# Redesigning a nanobody against a Cytophagales deaminase

The target is a reactive intermediate/imine deaminase from Cytophagales: MKRILFTLFACSLALAGYAQTSSTPPATPPYTDAVEASGLLFVSGQIGRLNGQLVTDSFEAEAHQVMKNVEQILKKRGLSCNDLVNVTIYLTDMRNYGKINDVYRTYFTGQKPLPARVCVAVKELPFNANVEIAGVAAMAK

The starting nanobody, numbered sequentially along its chain: DVQLQASGGGSVQAGGSLRLSCVASQNDSAPNITGWYRQVPGSQRERVALIISKEHNEAGSVEGRFTISRDNAKNSIYLQMNNLKPEDSAVYYCRAPGSDKYWGQGTQVTVSS

Here is the predicted structure of the unmutated complex.
């Protein structure tokens, strides 16, 4: 059979393709990236993943990726980080408080008040992340 | 806080290039984190590039046409803008964390069709 002749090449492609081209869809996560309610957009907590991988070059690079992920969710609704009104920051190490503030500030351009905010330390975050950020944005009238 | 001065704006034809400079106003080192921003009149300012460490540069965005870089010897941060389009016409600013209340005057970039 044609499948037996290409088995080694097709098995490599089929194993990689089987893992990637399986007809079984990926499990739907038990949350939505953002939910609109009562003129507010609730943004799910974001970690510093890009293309399924945690950014690990530095805390600042990870934090930047977190903020980009938040920004991309807001942009889908025609919003920017300046529309955030509430932000929760989770760190695994409060020694990164200065570093997260430095990156965080670069996403706001002074057109609106900065969000109300909390920053707390937690024992662990998913995928060994060092920072996670959730937010609430005000939608345009 | 370190104040930064943006310069190097001007008029250019579409498809041209400009390099903007960002220099600390004193003998201080350029900050580890610095962003380039632009504002078209009537719009919010937007971030167009960010450098996040001396060792890690974020490649500029805007369709891959803008690149941020650092020259420690000159204590300067640059925004290289290539293949400029009329919609890139704006006032450009550079800013560091801790200077977020002070934008300075910026530098005007005007791209004619």
């Amino acid at each position: 059979m044609k499948r037996i002749l290409f088995t080694l090449f097709a098995c490599s492609l089929a194993l990689a393709g089987y893992a990637q081209t399986s007809s079984t869809p990926p499990a739907t996560p038990p949350y939505t990236d953002a939910v609109e309610a009562s003129g507010l957009l609730f943004v799910s907590g974001q970690i510093g993943r890009l293309n399924g991988q945690l950014v690990t070059d530095s805390f600042e690079a990870e934090a930047h990726q977190v903020m980009k992920n938040v920004e991309q969710i807001l942009k889908k609704r025609g919003l920017s980080c300046n529309d955030l009104v509430n932000v929760t920051i989770y760190l695994t190490d409060m020694r990164n408080y200065g570093k997260i503030n430095d990156v965080y500030r670069t996403y706001f351009t002074g057109q609106k008040p900065l969000p109300a905010r909390v920053c707390v330390a937690v024992k662990e975050l998913p995928f060994n992340a060092n920072v996670e950020i959730a937010g609430v944005a005000a939608m345009a009238k | 806080d370190v104040q930064l001065q943006a310069s190097g704006g001007g008029s250019v034809q579409a498809g041209g290039s400009l390099r903007l400079s960002c220099v600390a106003s004193q003998n201080d080192s350029a900050p580890n984190i610095t962003g380039w921003y632009r504002q078209v009149p009537g719009s919010q300012r937007e971030r167009v590039a960010l450098i996040i460490s001396k060792e890690h540069n974020e490649a500029g965005s805007v369709e891959g046409r803008f690149t941020i870089s650092r020259d420690n010897a000159k204590n300067s941060i640059y925004l290289q803008m290539n293949n400029l389009k009329p919609e890139d016409s704006a006032v450009y600013y550079c800013r560091a964390p801790g200077s977020d209340k002070y934008w300075g005057q910026g530098t005007q970039v005007t791209v004619s069709s």

All structures and binding changes here are computer predictions for each variant, not measurements.

1. The first trial makes two substitutions in the binder, Asn57→Asp in CDR2 and Lys101→Asp in CDR3. Neither original residue holds a steady contact with the target. The predicted effect is negative, and no reliable binding pose emerges. The contacts offer no explanation, and the starting design remains the parent sequence, the best so far and the base for the next trial.

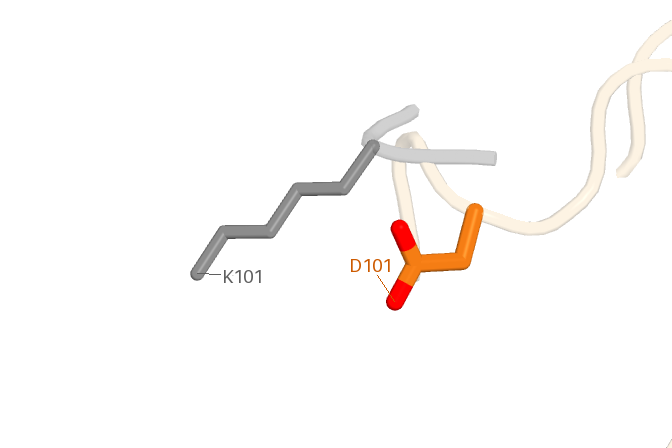
Lys101→Asp, with the old side chain gray and the new one orange; target residues, blue in these close-ups, are too distant to appear here. Dashes in these pictures mark polar contacts in a single prediction; only those that persist from model to model count as bonds in the text.

2. Ser99→Gly removes a small CDR3 side chain that has no stable partner on the target. Here too the predicted effect is negative, with the binder's placement uncertain. Glycine may loosen a loop that has little holding it in place. The substitution is dropped.

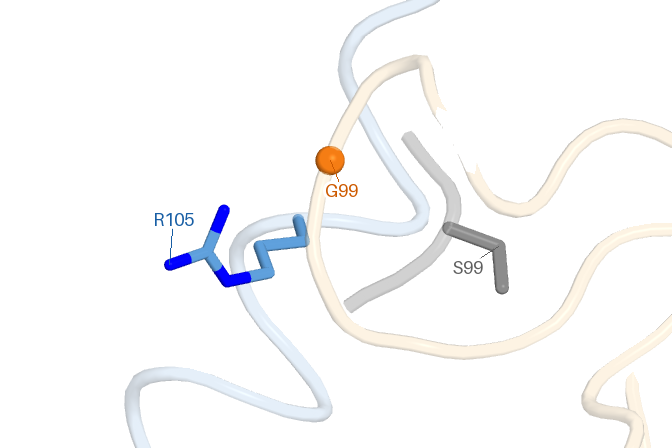
Ser99→Gly near target Arg105, with the variant laid onto the earlier design's pose.

3. Pro97→Ile is paired with Lys101→Asp, both in CDR3. The proline rests against target Asp102, while the lysine has no lasting contact. Together they have a positive predicted effect and give a new parent sequence. Ile97 lies against target Arg105 and Thr106, and binder Asn32 gains a hydrogen bond to Asp102, though some contacts elsewhere are lost. Isoleucine's branched hydrocarbon plausibly fits this helix face better than proline's ring. Asp101 finds no steady partner, but the trial cannot separate the two contributions.

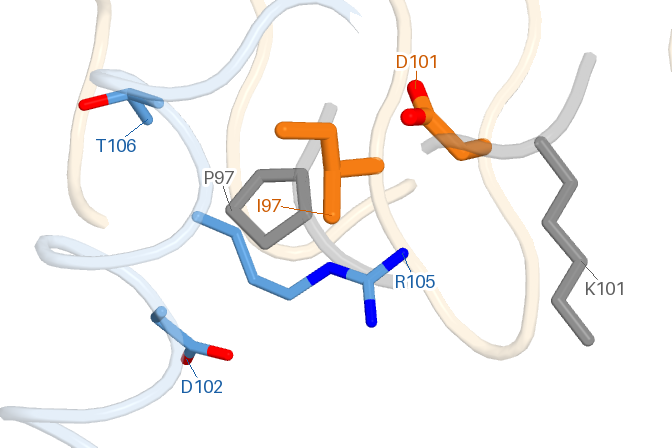
Pro97→Ile and Lys101→Asp, with target Asp102, Arg105 and Thr106.

4. In CDR2, Ile52→Val shortens a side chain that leans on target Glu60. The predicted effect is essentially neutral. Valine keeps that contact, and neighboring binder Ser53 now reaches Glu60 too, so a smaller residue with similar branching seems adequate here. With no clear gain, the parent sequence keeps Ile52.

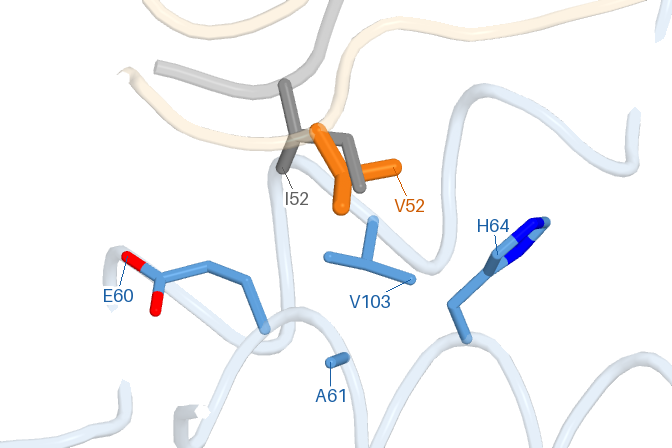
Ile52→Val, with target Glu60, Ala61, His64 and Val103.

5. Next come Leu50→Gln in CDR2 and Arg95→Val in CDR3. The leucine touches target Thr106, and the arginine hydrogen-bonds to the backbone of target Arg105 and Phe108. The pair has a strongly negative predicted effect and is discarded. No convincing pose remains. Glutamine makes a hydrophobic contact polar, and valine has no side-chain hydrogen bond donors, so either could be responsible.

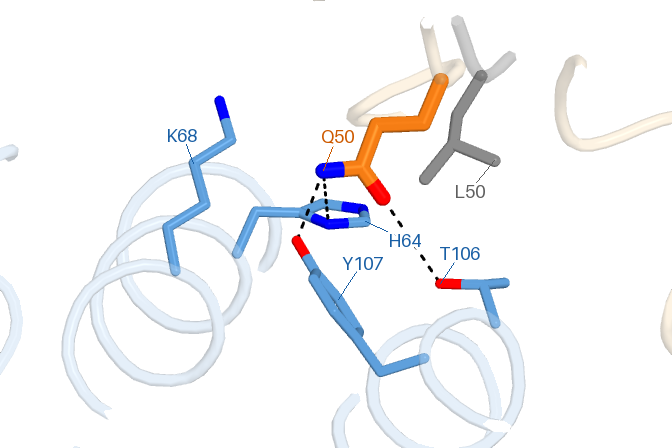
Leu50→Gln, with target His64, Lys68, Thr106 and Tyr107.

6. Ile97→Arg puts a long, positively charged side chain where isoleucine meets target Arg105 and Thr106. The predicted effect is sharply negative, and the complex has no dependable pose. Arginine could in principle pair with nearby target Asp102, but crowding and repulsion from Arg105 may outweigh that. Ile97 stays.

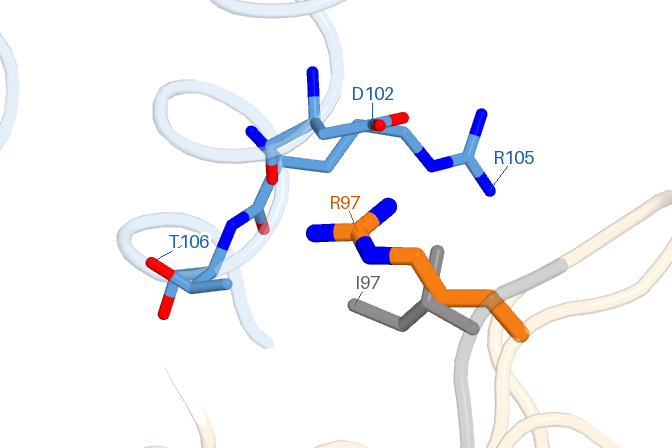
Ile97→Arg laid onto the earlier design's pose, with target Asp102, Arg105 and Thr106.

7. Ser99→Gly returns, now in a CDR3 carrying Ile97 and Asp101. The serine still lacks a steady target contact. This time the predicted effect is positive, and Gly99 joins the parent sequence. Its backbone hydrogen-bonds to target Asp102. Binder Ile97 also reaches Asp102, while Ile33 and Ile52 pick up target Val103 and Ala61, respectively. Glycine allows backbone angles that other residues find costly, and the contrast with trial 2 suggests this helps only once the surrounding loop has changed.

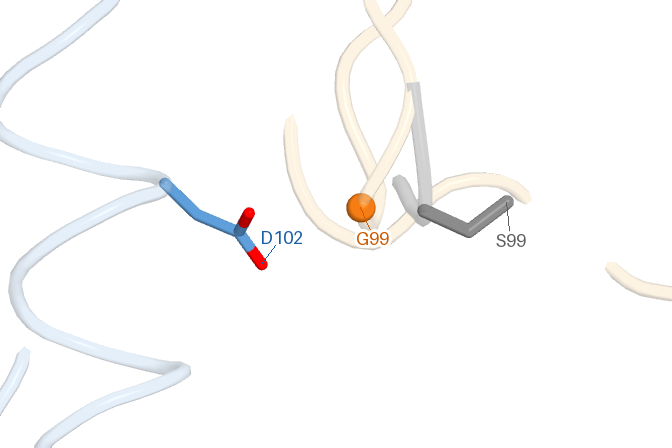
Ser99→Gly and target Asp102, with the old binder laid onto the new pose.

8. This trial combines Ile97→Tyr with Asp101→Thr. The isoleucine spans target Asp102, Arg105 and Thr106, whereas the aspartate only grazes Arg105. A large negative effect is predicted, so neither is kept. The binder has no well-defined placement. Tyrosine may be too bulky, which would fit the result with arginine at 97, although losing the charge at 101 could also matter.

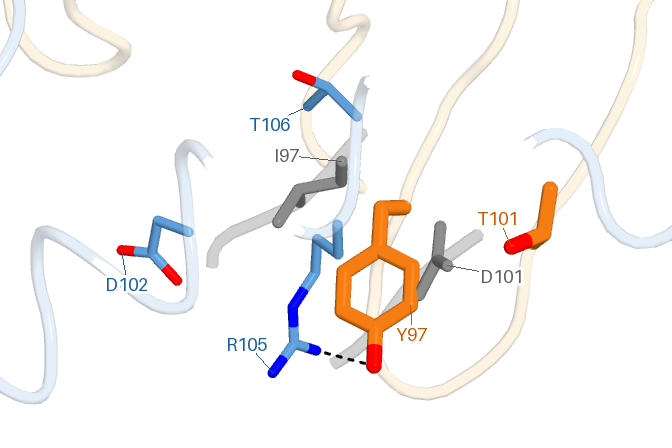
Ile97→Tyr and Asp101→Thr, with target Asp102, Arg105 and Thr106.

9. Arg95→Tyr alone replaces the residue that bonds to the backbone of target Arg105 and Phe108. Its predicted effect is strongly negative. Tyrosine merely brushes Arg105 and Thr106, and the hydrogen bonds from binder Asn32 to target Asp102 and from binder Gln44 to target Ser80 disappear. Arginine's flexible arm and charged tip are probably well suited to backbone carbonyls at the end of this target helix, a job a rigid ring does poorly. The parent sequence retains Arg95.

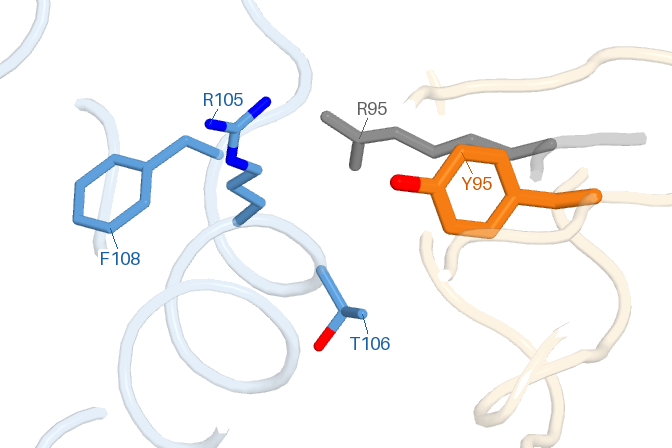
Arg95→Tyr, with target Arg105, Thr106 and Phe108.

10. Two adjacent CDR2 residues change, Asn57→Asp and Glu58→Tyr. Neither has a consistent contact beforehand. The predicted effect is positive, and both enter the parent sequence. Binder Asp57 forms a salt bridge with target Lys68 and sits against His64, hydrogen-bonding to it. Tyr58 has no steady partner, and binder Glu55 ends up near a like charge, the target's own Asp57. The new acid's polar contacts are the likeliest source of the gain, but it is not tested alone, and it was part of a negative pair on a different background in trial 1.

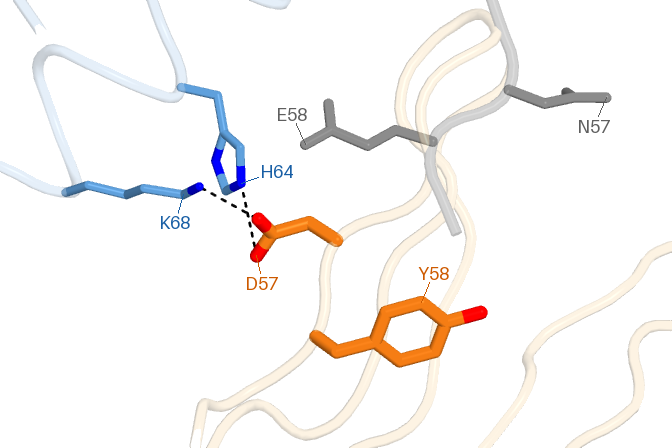
Asn57→Asp and Glu58→Tyr, with target His64 and Lys68 and the old binder laid onto the new pose.

11. Ile33→Leu in CDR1 comes with Asp101→Gln in CDR3. Ile33 nestles against target Asp102, Val103 and Thr106, and Asp101 by now forms a salt bridge with target Arg105. The predicted effect is heavily negative, leaving the parent sequence unchanged. Leu33 has no stable contact, Gln101 only skims target Phe108 and Gly110, and binder Ile52 slips off Glu60 and His64. Both the altered branching at 33 and the missing charge at 101 are plausible causes.

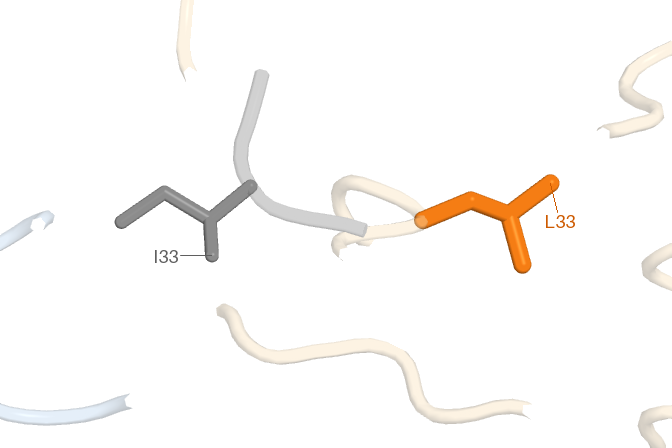
Ile33→Leu, with the old binder laid onto the new pose and no target residue near enough to draw.

12. Leu50→Pro changes the CDR2 residue resting on target Thr106. The substitution has a large negative predicted effect and is set aside. No trustworthy pose is found. Proline has less reach than leucine and lacks a backbone NH, so it may both give up the contact and distort the strand that supports CDR2.

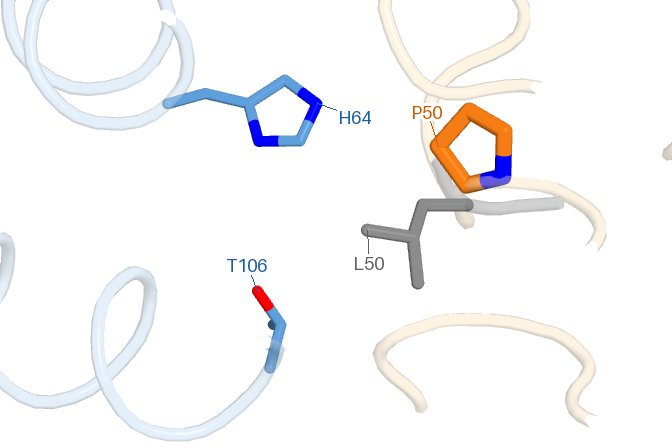
Leu50→Pro laid onto the earlier design's pose, with target His64 and Thr106.

13. Arg95→Tyr is tried again, alongside Gly98→Asp. Arg95 still bonds to the target backbone at Arg105 and Phe108, and Gly98 lightly touches target Asp102. The predicted effect is markedly negative, and both are rejected. Tyr95 lies against target Thr106 without those hydrogen bonds, binder Ile97 loses Thr106, and Asp98 finds no steady partner. Given trial 9, removing the arginine may be enough to explain this.

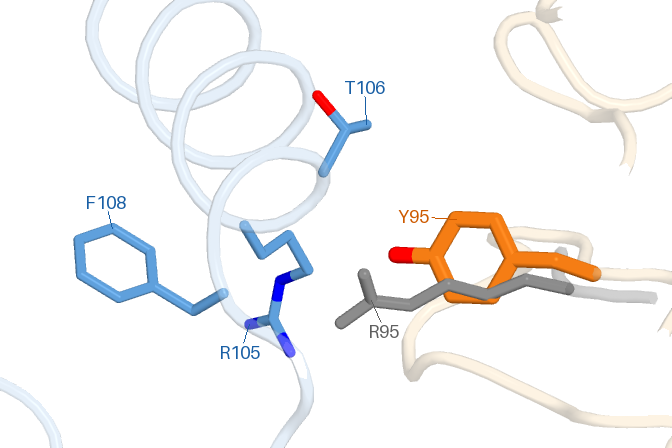
Arg95→Tyr, with target Arg105, Thr106 and Phe108.

14. Ile52→Leu moves the branch point of a side chain that contacts target Glu60 and His64. Modest as the change looks, the predicted effect is strongly negative. Leucine keeps only His64, and the pose shifts: binder Ile33 leaves target Asp102 and Val103, and binder Asp57 loses its hydrogen bond to His64. Branching next to the backbone, which isoleucine and valine share, may help seat the binder. Ile52 is retained.

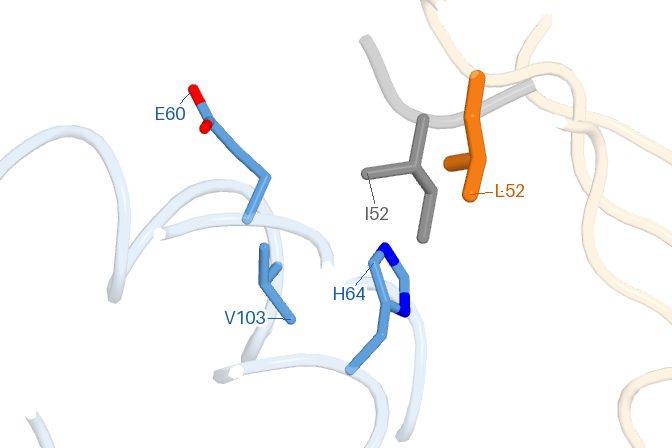
Ile52→Leu, with target Glu60, His64 and Val103.

15. Ile52→Thr keeps that branching but puts a smaller, polar residue against target Glu60 and His64. Again a large negative effect is predicted, and the parent sequence stands. Threonine hardly reaches either residue, and binder Ile33 and Asp57 suffer the same losses as in trial 14. Since similarly sized valine was tolerated, albeit in an earlier parent sequence, this position seems to need hydrophobicity as well as shape.

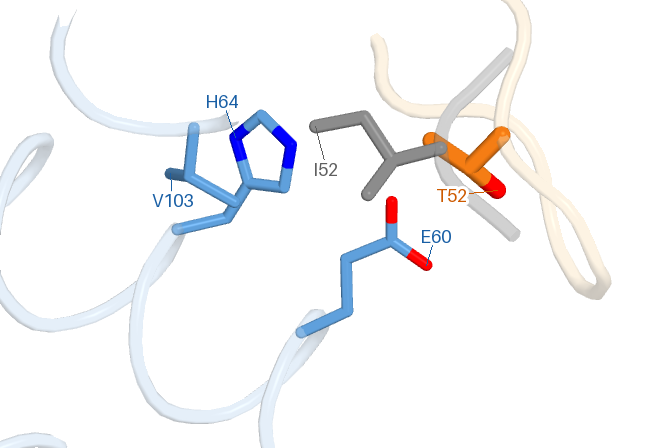
Ile52→Thr, with target Glu60, His64 and Val103.

16. Ile33→Pro in CDR1 is combined with Ser53→Tyr in CDR2. The isoleucine covers target Asp102, Val103 and Thr106, while the serine just grazes target Glu60. For this pair the predicted effect is strongly negative, and neither is carried forward. Tyr53 contacts target Glu60, Lys99 and Asp102, with a hydrogen bond to the last. However, Pro33 has no lasting contact, and binder Ile52 is displaced from Glu60 and His64. The tyrosine may fail to make up for Ile33, or may itself push the interface out of register.

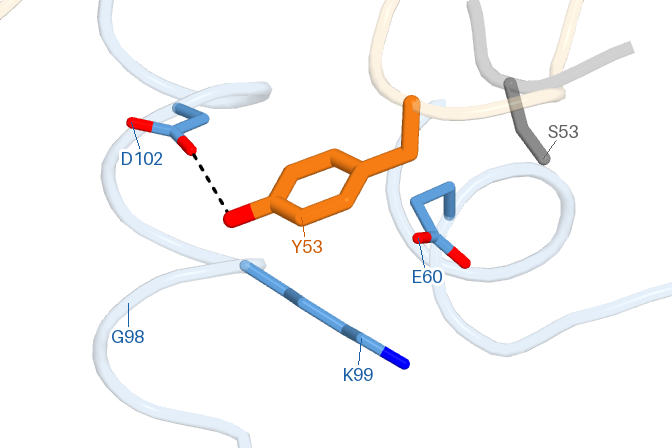
Ser53→Tyr, with target Glu60, Gly98, Lys99 and Asp102.

17. Gly99→Ser restores the original residue where the binder's backbone hydrogen-bonds to target Asp102. The reversal has a negative predicted effect, so glycine stays. Ser99 makes no steady contact, binder Ile33 loses target Val103, and Ile52 trades Glu60 and His64 for Asp102 and Val103. This supports the inference that the remodelled CDR3 needs glycine's flexibility to approach the helix.

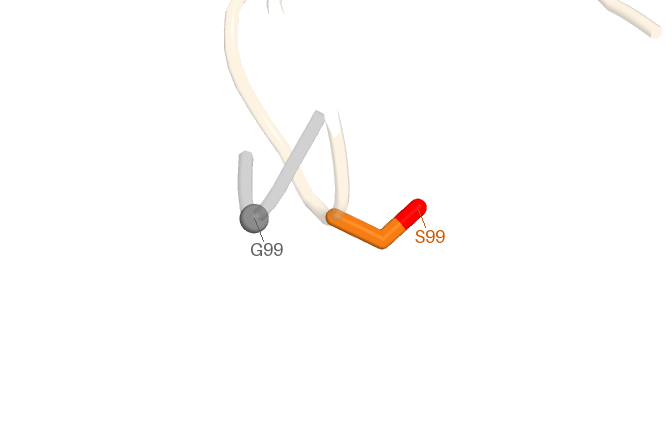
Gly99→Ser, with the old binder laid onto the new pose and no target residue within drawing range.

The best design overall comes from trial 10 and carries Asn57→Asp, Glu58→Tyr, Pro97→Ile, Ser99→Gly and Lys101→Asp. Its predicted binding is far better than the starting design's, with a confidently modelled interface.

Its sequence is: DVQLQASGGGSVQAGGSLRLSCVASQNDSAPNITGWYRQVPGSQRERVALIISKEHDYAGSVEGRFTISRDNAKNSIYLQMNNLKPEDSAVYYCRAIGGDDYWGQGTQVTVSS

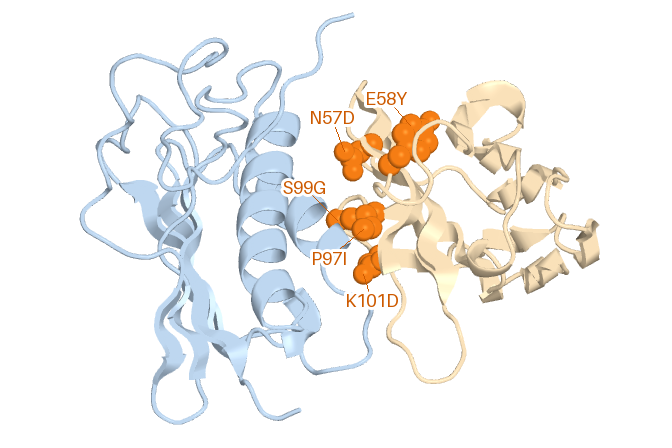
The final complex, with the target pale blue, the binder pale orange and side chains that differ from the start as orange spheres.

On the target helix running from Asp102 to Tyr107, the predictions favor compact hydrophobic side chains: binder Ile33, Leu50 and Ile97 all meet Thr106. Polar contacts surround them, with Arg95 bonding to the backbone of Arg105 and Phe108, Asp101 pairing with Arg105, and Gly99 bringing its backbone to Asp102. On the helix bearing Glu60, His64 and Lys68, they favor isoleucine or possibly valine at binder position 52, and an aspartate at 57.

The binder's framework contributes too, although no trial tests it. Tyr37 bonds to the backbone of target Thr106 and, with Arg45 and Trp103, surrounds Thr109. Gln44 hydrogen-bonds to target Ser80 and Asn82, and Arg47 forms a salt bridge with Glu71.

The predictions argue against replacing Arg95, putting a bulky or positive residue at 97, or using proline at 50 or leucine or threonine at 52. Replacing Ile33 or neutralizing Asp101 also looks risky, though those changes came only in pairs. Glycine at 99 is favored only together with the other CDR3 substitutions.